Substitutions in a minibinder designed against an archaeal glutaredoxin

The target was glutaredoxin from a Candidatus Woesearchaeota archaeon.

Target sequence: MVHNITLYQFEDCPFCAKVRAKLEELNLEYEKVNVSRDREDETRVVLREKSNVSTVPVIDIDGEFIGDSDPIIQKLESMG

Starting binder, 74 residues: SPDKMESPDDLIAYLEASAKYVFKNDPKMRKRVEKAIKKVKKNRDKAKKALKKVDYDTSAEEVVAIAEKVLGLQ

The two are predicted to dock like this:
């Protein structure tokens, strides 16, 4: 099954880097989107509404938004 | 789900992830971060001051610098 995966992140955030490492370990293709550090930016507001977390990383897997690196990694491991 | 690091253990986990994933190809920064981790572990009460100055969106380099300022200045 092919998944549509988008990771909303910062390059220099360690938990974002941890999620990227897991995606690569599992050979999962994904789109990487760098977001604004302004938590009131429109994209940040939408991510917070959809994921129920205010921070990055946030992942979108086939329309399911998951925040926080530990839940994200648990989801990715269930797929890989 | 908290937006901020709530304990020195959260700060330690952040710094460990920084060394492993952000600074893996930067030996100077890895050594600097490892020293900061040791100071946090030895000075947990002082490290709580850093928790008020950072969050999970703060860059890895900035978190290291703030931890050093709070704990290892001098």

Every structure and outcome below reflects a computational prediction of the interface, and none was measured in a laboratory.

Round 1 applied p.Ser1Lys, p.Tyr21Glu and p.Val22Met to the starting binder, the first template (the best design so far). Ser1 hydrogen-bonded to target Asp68, while in helix 1 Tyr21 lay against target Ala17, Lys18 and Ala21, and Val22 against target Pro14. The complex was predicted to form less readily. Lys1 still reached Asp68 and Met22 added target Asp12, but Glu21 lost target Ala21, and binder Ser18 and Ala60 left Pro14. Removing the aromatic ring may have loosened the helix.

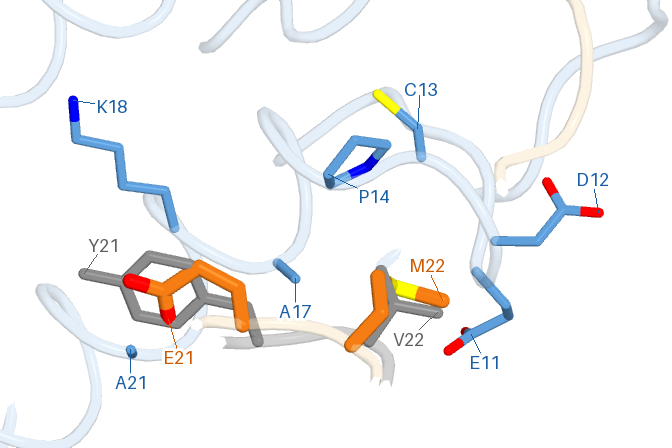
p.Tyr21Glu and p.Val22Met near target Asp12, Pro14, Ala17, Lys18 and Ala21, with old side chains in gray, new ones in orange and target residues in blue. These views use one predicted model apiece and draw its polar contacts as dashes; the text goes by what most predictions agree on, which may be fewer bonds.

Round 2 combined p.Ser1Ile, at the serine bonded to target Asp68, with p.Tyr14Trp, at a helix 1 tyrosine resting on target Pro14 and Phe15. The computed verdict for binding was impairment. Ile1 only grazed the target, losing the hydrogen bond, and the larger ring of Trp14 found no new partner. Either could have been responsible.

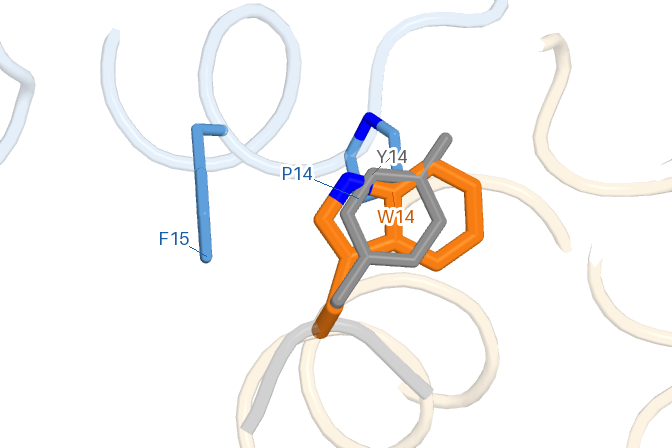
p.Tyr14Trp beside target Pro14 and Phe15.

Round 3 introduced p.Asp3Gly and p.Thr58Ser, both in loops. Asp3 formed a salt bridge with target Arg39 and a hydrogen bond with target Ser54; Thr58 brushed target Arg37. Modelled with the target, the variant seemed a stronger binder, and it became the template. Both new residues made only marginal contact, and binder Ser1 lost its bond to Asp68, but binder Ser59 settled against target Asp12. Smaller side chains may have let the loops seat better, outweighing the lost polar bonds.

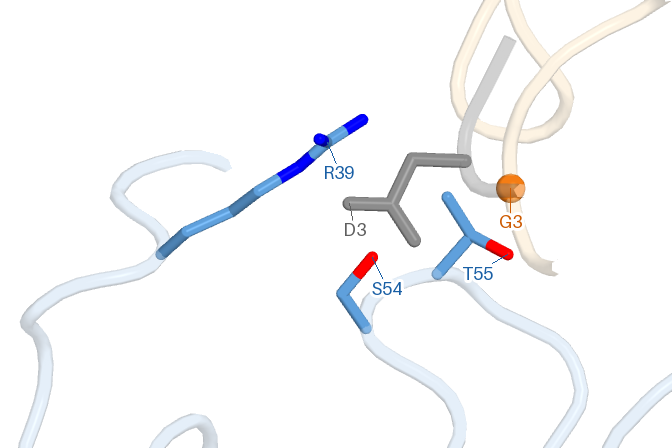
p.Asp3Gly near target Arg39, Ser54 and Thr55.

Round 4 tested p.Ser18Ile, p.Ser58Gln and p.Ser59Asp. Ser18 touched target Pro14, Ser58 skimmed target Cys13 and Pro14, and Ser59 rested on target Asp12. The variant was predicted to hold the target far more loosely than the template did. Ile18 stayed on Pro14, and Gln58 and Asp59 both bonded to target Arg37, but Asp59 also brought its negative charge close to Asp12. Binder Asp57 lost target Thr55 and Val56, and binder Ala60 lost its backbone-to-backbone bond with Asp12, although other contact there remained. Charge repulsion plausibly displaced the loop.

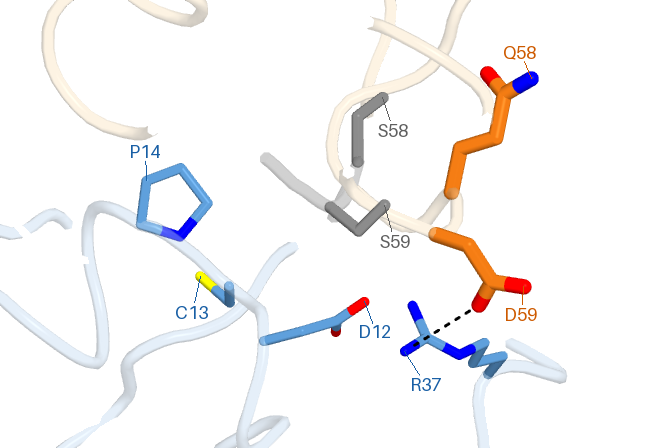
p.Ser59Asp and p.Ser58Gln near target Asp12, Cys13, Pro14 and Arg37.

Round 5 paired p.Ala13Trp with p.Tyr21Val in helix 1. Ala13 lay just within reach of target Phe15, and Tyr21 covered target Ala17, Lys18 and Ala21. Together they were a major predicted setback for binding. The variant could not be placed reliably, so its contacts were unknown. Tryptophan may have crowded Phe15, or valine may have been too short to replace the ring.

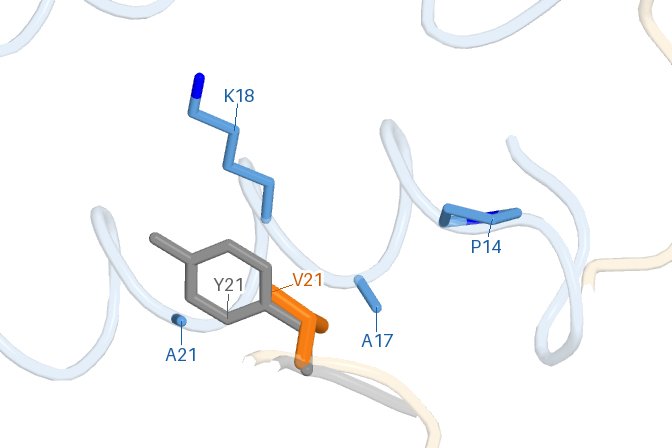
p.Tyr21Val, overlaid on the template's pose, with target Pro14, Ala17, Lys18 and Ala21.

Round 6 made p.Tyr14Ala and p.Met29Glu. Tyr14 leaned on target Pro14 and Phe15, whereas Met29, in helix 2, had no stable contact. Per the model, the pair probably enhanced recognition of the target, and both were carried forward. Ala14 kept only Phe15, but binder Ala13 now met that ring too, and binder Asp57 gained side contact with target Val56. Glu29 stayed off the interface. Less bulk at position 14 may have allowed a closer approach, consistent with the tryptophan result.

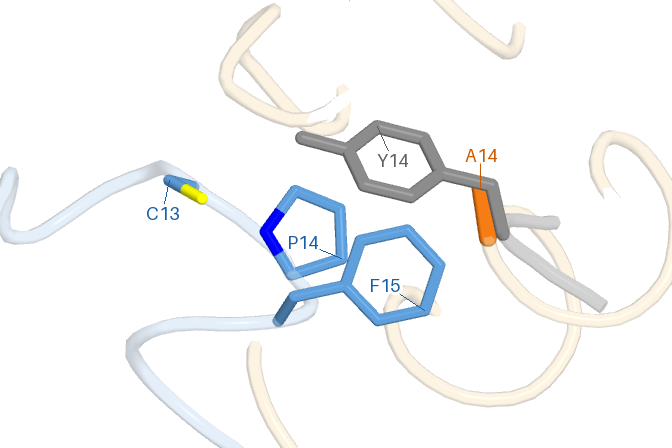
p.Tyr14Ala beside target Cys13, Pro14 and Phe15.

Round 7 brought in p.Gly3Pro and p.Tyr56Phe. Gly3 skirted target Ser54 and Thr55, and Tyr56, in a loop, lay against target Phe15 and Thr55. The complex was predicted to form about as readily as before, and the template was kept. Pro3 picked up Thr55, while Phe56 lost it but retained Phe15. The ring at position 56 thus appeared to matter more than its hydroxyl, unless the two changes offset each other.

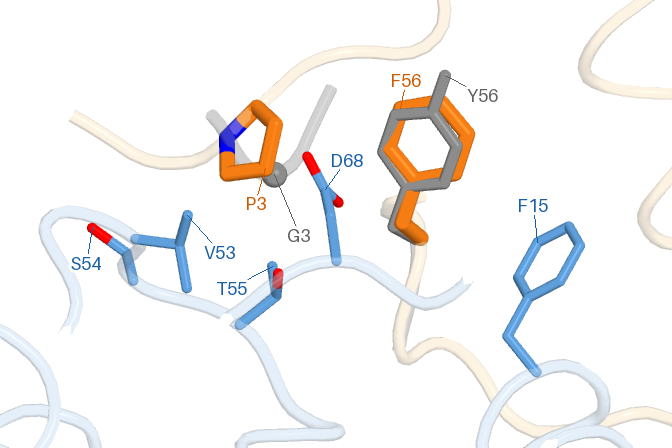
p.Tyr56Phe and p.Gly3Pro near target Phe15, Ser54, Thr55 and Asp68.

Round 8 examined p.Asp57Ser and p.Ala60Leu. Asp57 sat against target Phe10, Thr55 and Val56, formed salt bridges with target Arg39 and Arg44, and made hydrogen bonds with Arg37 and the Val56 backbone. Ala60, in helix 4, touched target Pro14 and shared a backbone hydrogen bond with target Asp12. The predicted verdict was severe impairment. No dependable binding arrangement emerged. Serine removed the charge facing the arginines, and leucine may not have fitted where the backbones met.

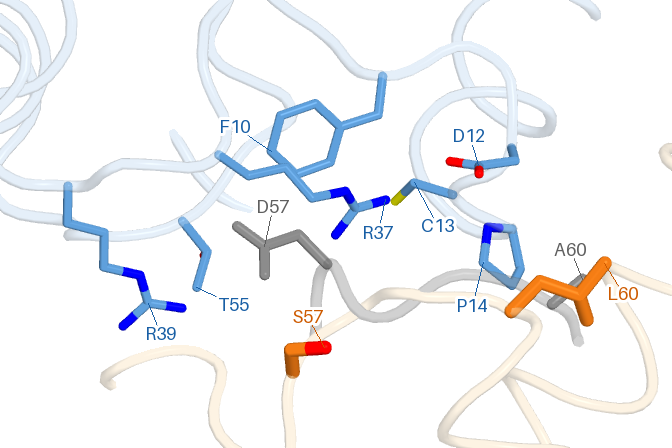
p.Asp57Ser and p.Ala60Leu, overlaid on the template's pose, with target Phe10, Asp12, Pro14, Arg37, Arg39 and Thr55.

Round 9 joined p.Ala17Ile to p.Ala60Asn. Both binder alanines rested on target Pro14, with Ala60 also bonded to the backbone of target Asp12. As modelled, the variant seemed a much weaker binder. Asn60 preserved the alanine's contacts and Ile17 added target Phe15 and Lys18, yet binder Ala13 came off Phe15. The branched isoleucine may have propped helix 1 away despite touching more of the target.

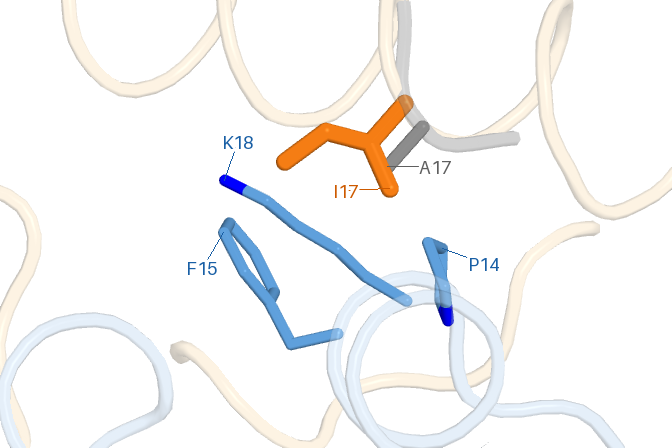
p.Ala17Ile beside target Pro14, Phe15 and Lys18.

Round 10 comprised p.Asp10Glu, p.Lys46Ala and p.Ala67Val. Asp10, in helix 1, grazed target Phe15; Lys46 in helix 3 and Ala67 in helix 4 had no lasting contact. The variant was expected to hold the target much more loosely than the template did. Its position on the target was uncertain, and the earlier contacts did not explain the loss. A disturbance of the binder's own fold was one possibility.

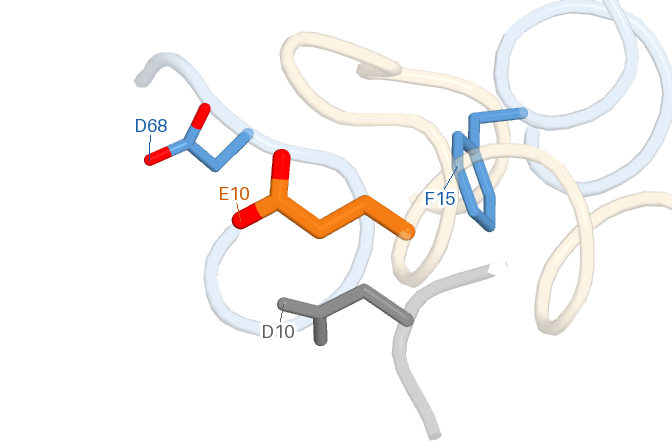
p.Asp10Glu, overlaid on the template's pose, with target Phe15 and Asp68.

Round 11 introduced p.Tyr21Phe and p.Asp55Phe. Tyr21 spanned target Ala17, Lys18 and Ala21, and the loop residue Asp55 formed a salt bridge with target Arg39. The pair was a large computed setback for binding. The model found no trustworthy placement. Exchanging the carboxylate beside Arg39 for a hydrophobic ring was the more drastic change, but a role for the tyrosine hydroxyl could not be excluded.

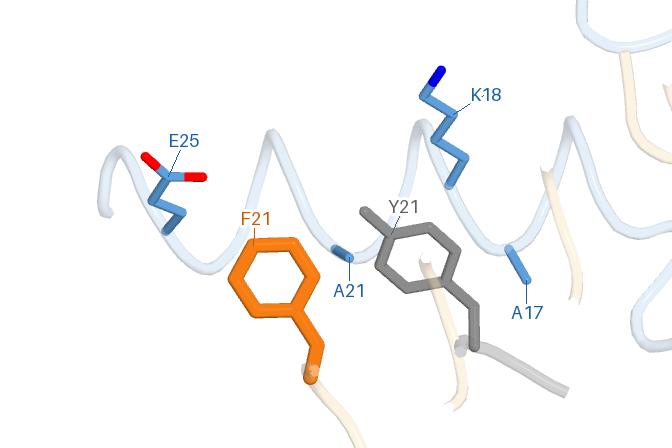
p.Tyr21Phe, overlaid on the template's pose, with target Ala17, Lys18, Ala21 and Glu25.

Round 12 combined p.Tyr21Val, p.Tyr56Asn and p.Ala60Glu. Tyr21 lay along the target helix bearing Lys18, Tyr56 on target Phe15 and Thr55, and Ala60 at target Asp12 and Pro14. According to the model, recognition was probably greatly impaired, and the complex was too uncertain to assign contacts. Both aromatic rings were gone and an acid had been placed near Asp12; any of these could have contributed.

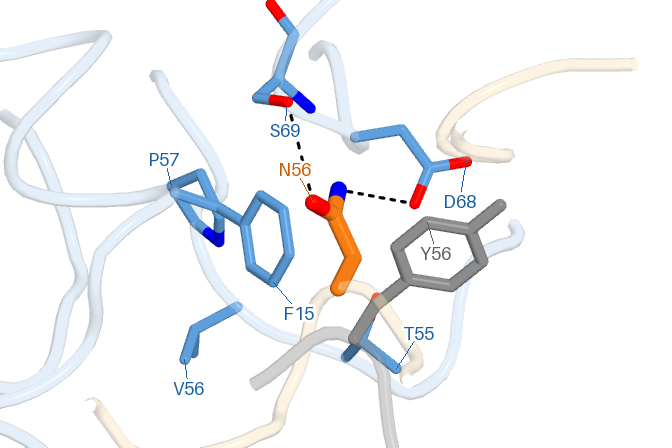
p.Tyr56Asn near target Phe15, Thr55, Val56 and Asp68.

Round 13 tested p.Ala17Ile, p.Tyr56Leu and p.Ser58Gln. Binder Ala17 touched target Pro14, Tyr56 met target Phe15 and Thr55, and Ser58 lightly contacted target Asp12, Cys13, Pro14 and Arg37. The complex was predicted to form far less readily. Ile17 again reached Phe15 and Lys18 while binder Ala13 lost Phe15, as in round 9. Leu56 only brushed Cys13 and Phe15, and Gln58 gained nothing. Crowding at position 17 and loss of the flat ring at 56 were both plausible causes.

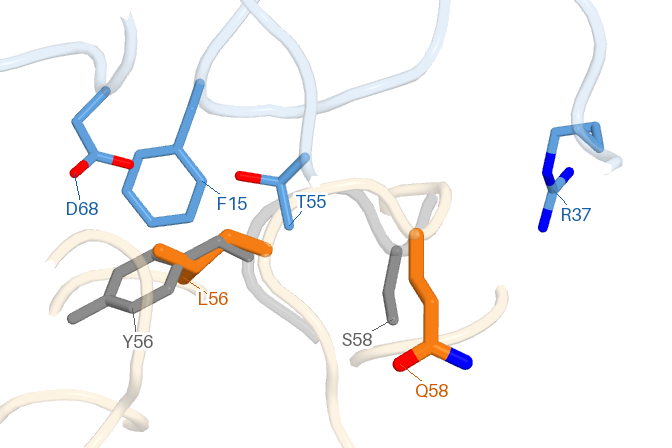
p.Tyr56Leu and p.Ser58Gln near target Phe15, Arg37, Thr55 and Asp68.

Round 14 made p.Glu6Lys, p.Val22Ile and p.Leu73Ala. The loop residues Glu6 and Leu73 had no consistent contact, and Val22 by now only skimmed target Asp12, Cys13, Pro14 and Ala17. The computed verdict was improvement, and the variant became the template. Ile22 sat firmly against target Asp12 and Ala17, while Lys6 and Ala73 remained off the interface. The extra carbon probably filled a small gap, although the distant substitutions may also have helped.

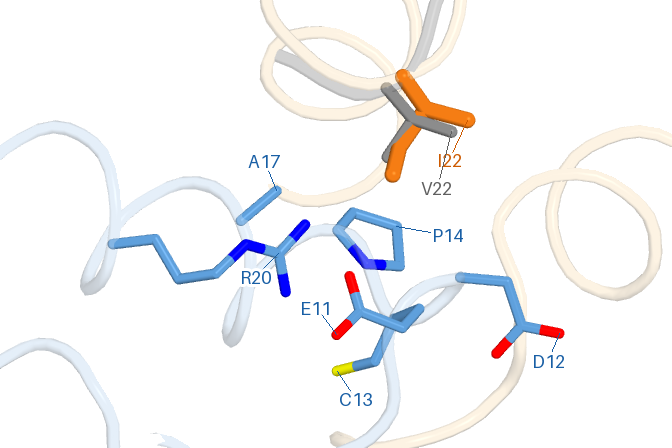
p.Val22Ile beside target Asp12, Cys13, Pro14, Ala17 and Arg20.

Round 15 paired p.Gly3Ser with p.Ser18Leu. Gly3 passed close to target Arg39, Ser54 and Thr55, and Ser18 rested on target Pro14. In the modelled complex, the variant seemed a weaker binder. Ser3 added nothing. Leu18 remained on Pro14 and binder Ala14 joined it, but binder Ala60 left Pro14 and binder Ser59 left target Asp12. Bulk at position 18 may have shifted these neighbours, and isoleucine there had also accompanied a loss.

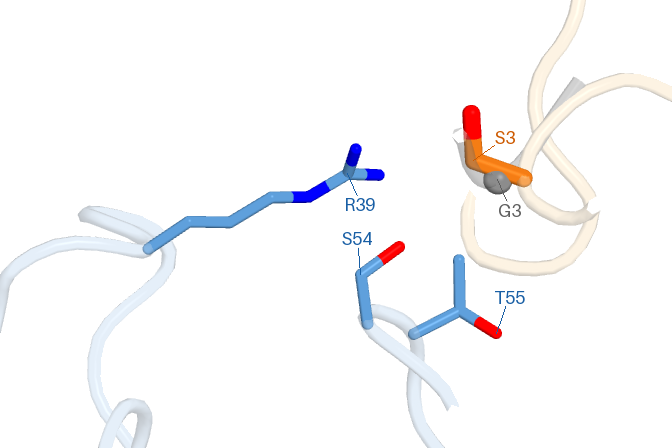
p.Gly3Ser near target Arg39, Ser54 and Thr55.

Round 16 introduced p.Pro2Glu and p.Asp57Asn. Pro2, in the N-terminal loop, made a backbone hydrogen bond with target Arg39. Asp57 lay against target Phe10, Thr55 and Val56, hydrogen-bonded to the Val56 backbone and formed a salt bridge with target Arg44. The variant was predicted to hold the target far more loosely than the template did. Glu2 kept the Arg39 bond, and Asn57 kept most contacts and added a backbone bond with target Arg37. However, the salt bridge vanished and binder Ala60 left target Pro14. Since asparagine resembles aspartate in shape, the lost charge was the likeliest cause.

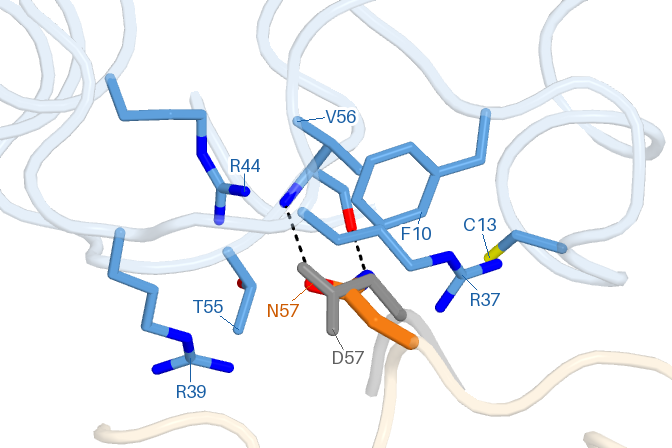
p.Asp57Asn among target Phe10, Arg37, Arg39, Arg44, Thr55 and Val56.

The best design overall came from round 14 and carried p.Asp3Gly, p.Glu6Lys, p.Tyr14Ala, p.Val22Ile, p.Met29Glu, p.Thr58Ser and p.Leu73Ala. It was predicted to bind far better than the starting binder, with a confidently modelled interface.

Final sequence: SPGKMKSPDDLIAALEASAKYIFKNDPKERKRVEKAIKKVKKNRDKAKKALKKVDYDSSAEEVVAIAEKVLGAQ

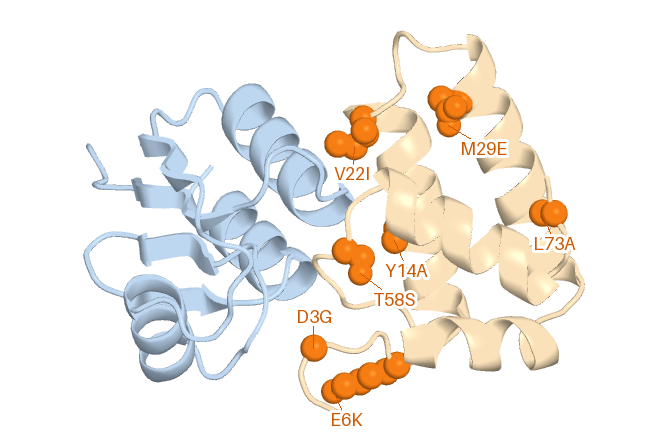
The final complex, with the target in pale blue, the binder in pale orange and side chains that differ from the start as orange spheres.

Because substitutions were always tested in groups, preferences at single positions remained inferences. Around target Pro14 and Phe15, the predictions favored small side chains: alanine at binder positions 13, 14, 17 and 60, and serine at 18, 58 and 59, with the Ala60 backbone bonded to target Asp12. Larger groups were favored at the edges of this patch, namely tyrosine at 21 across target Ala17, Lys18 and Ala21, isoleucine at 22 against target Asp12 and Ala17, and an aromatic ring at 56 on target Phe15.

The predictions also favored negative charge at binder positions 57 and 55, facing target Arg44 and Arg39 respectively, whereas position 3 did well with glycine or proline and no salt bridge. They disfavored neutralizing Asp55 or Asp57, placing acids near target Asp12, removing the rings at 21 or 56, and adding bulk against target Pro14 and Phe15, even where the larger residue touched more of the target.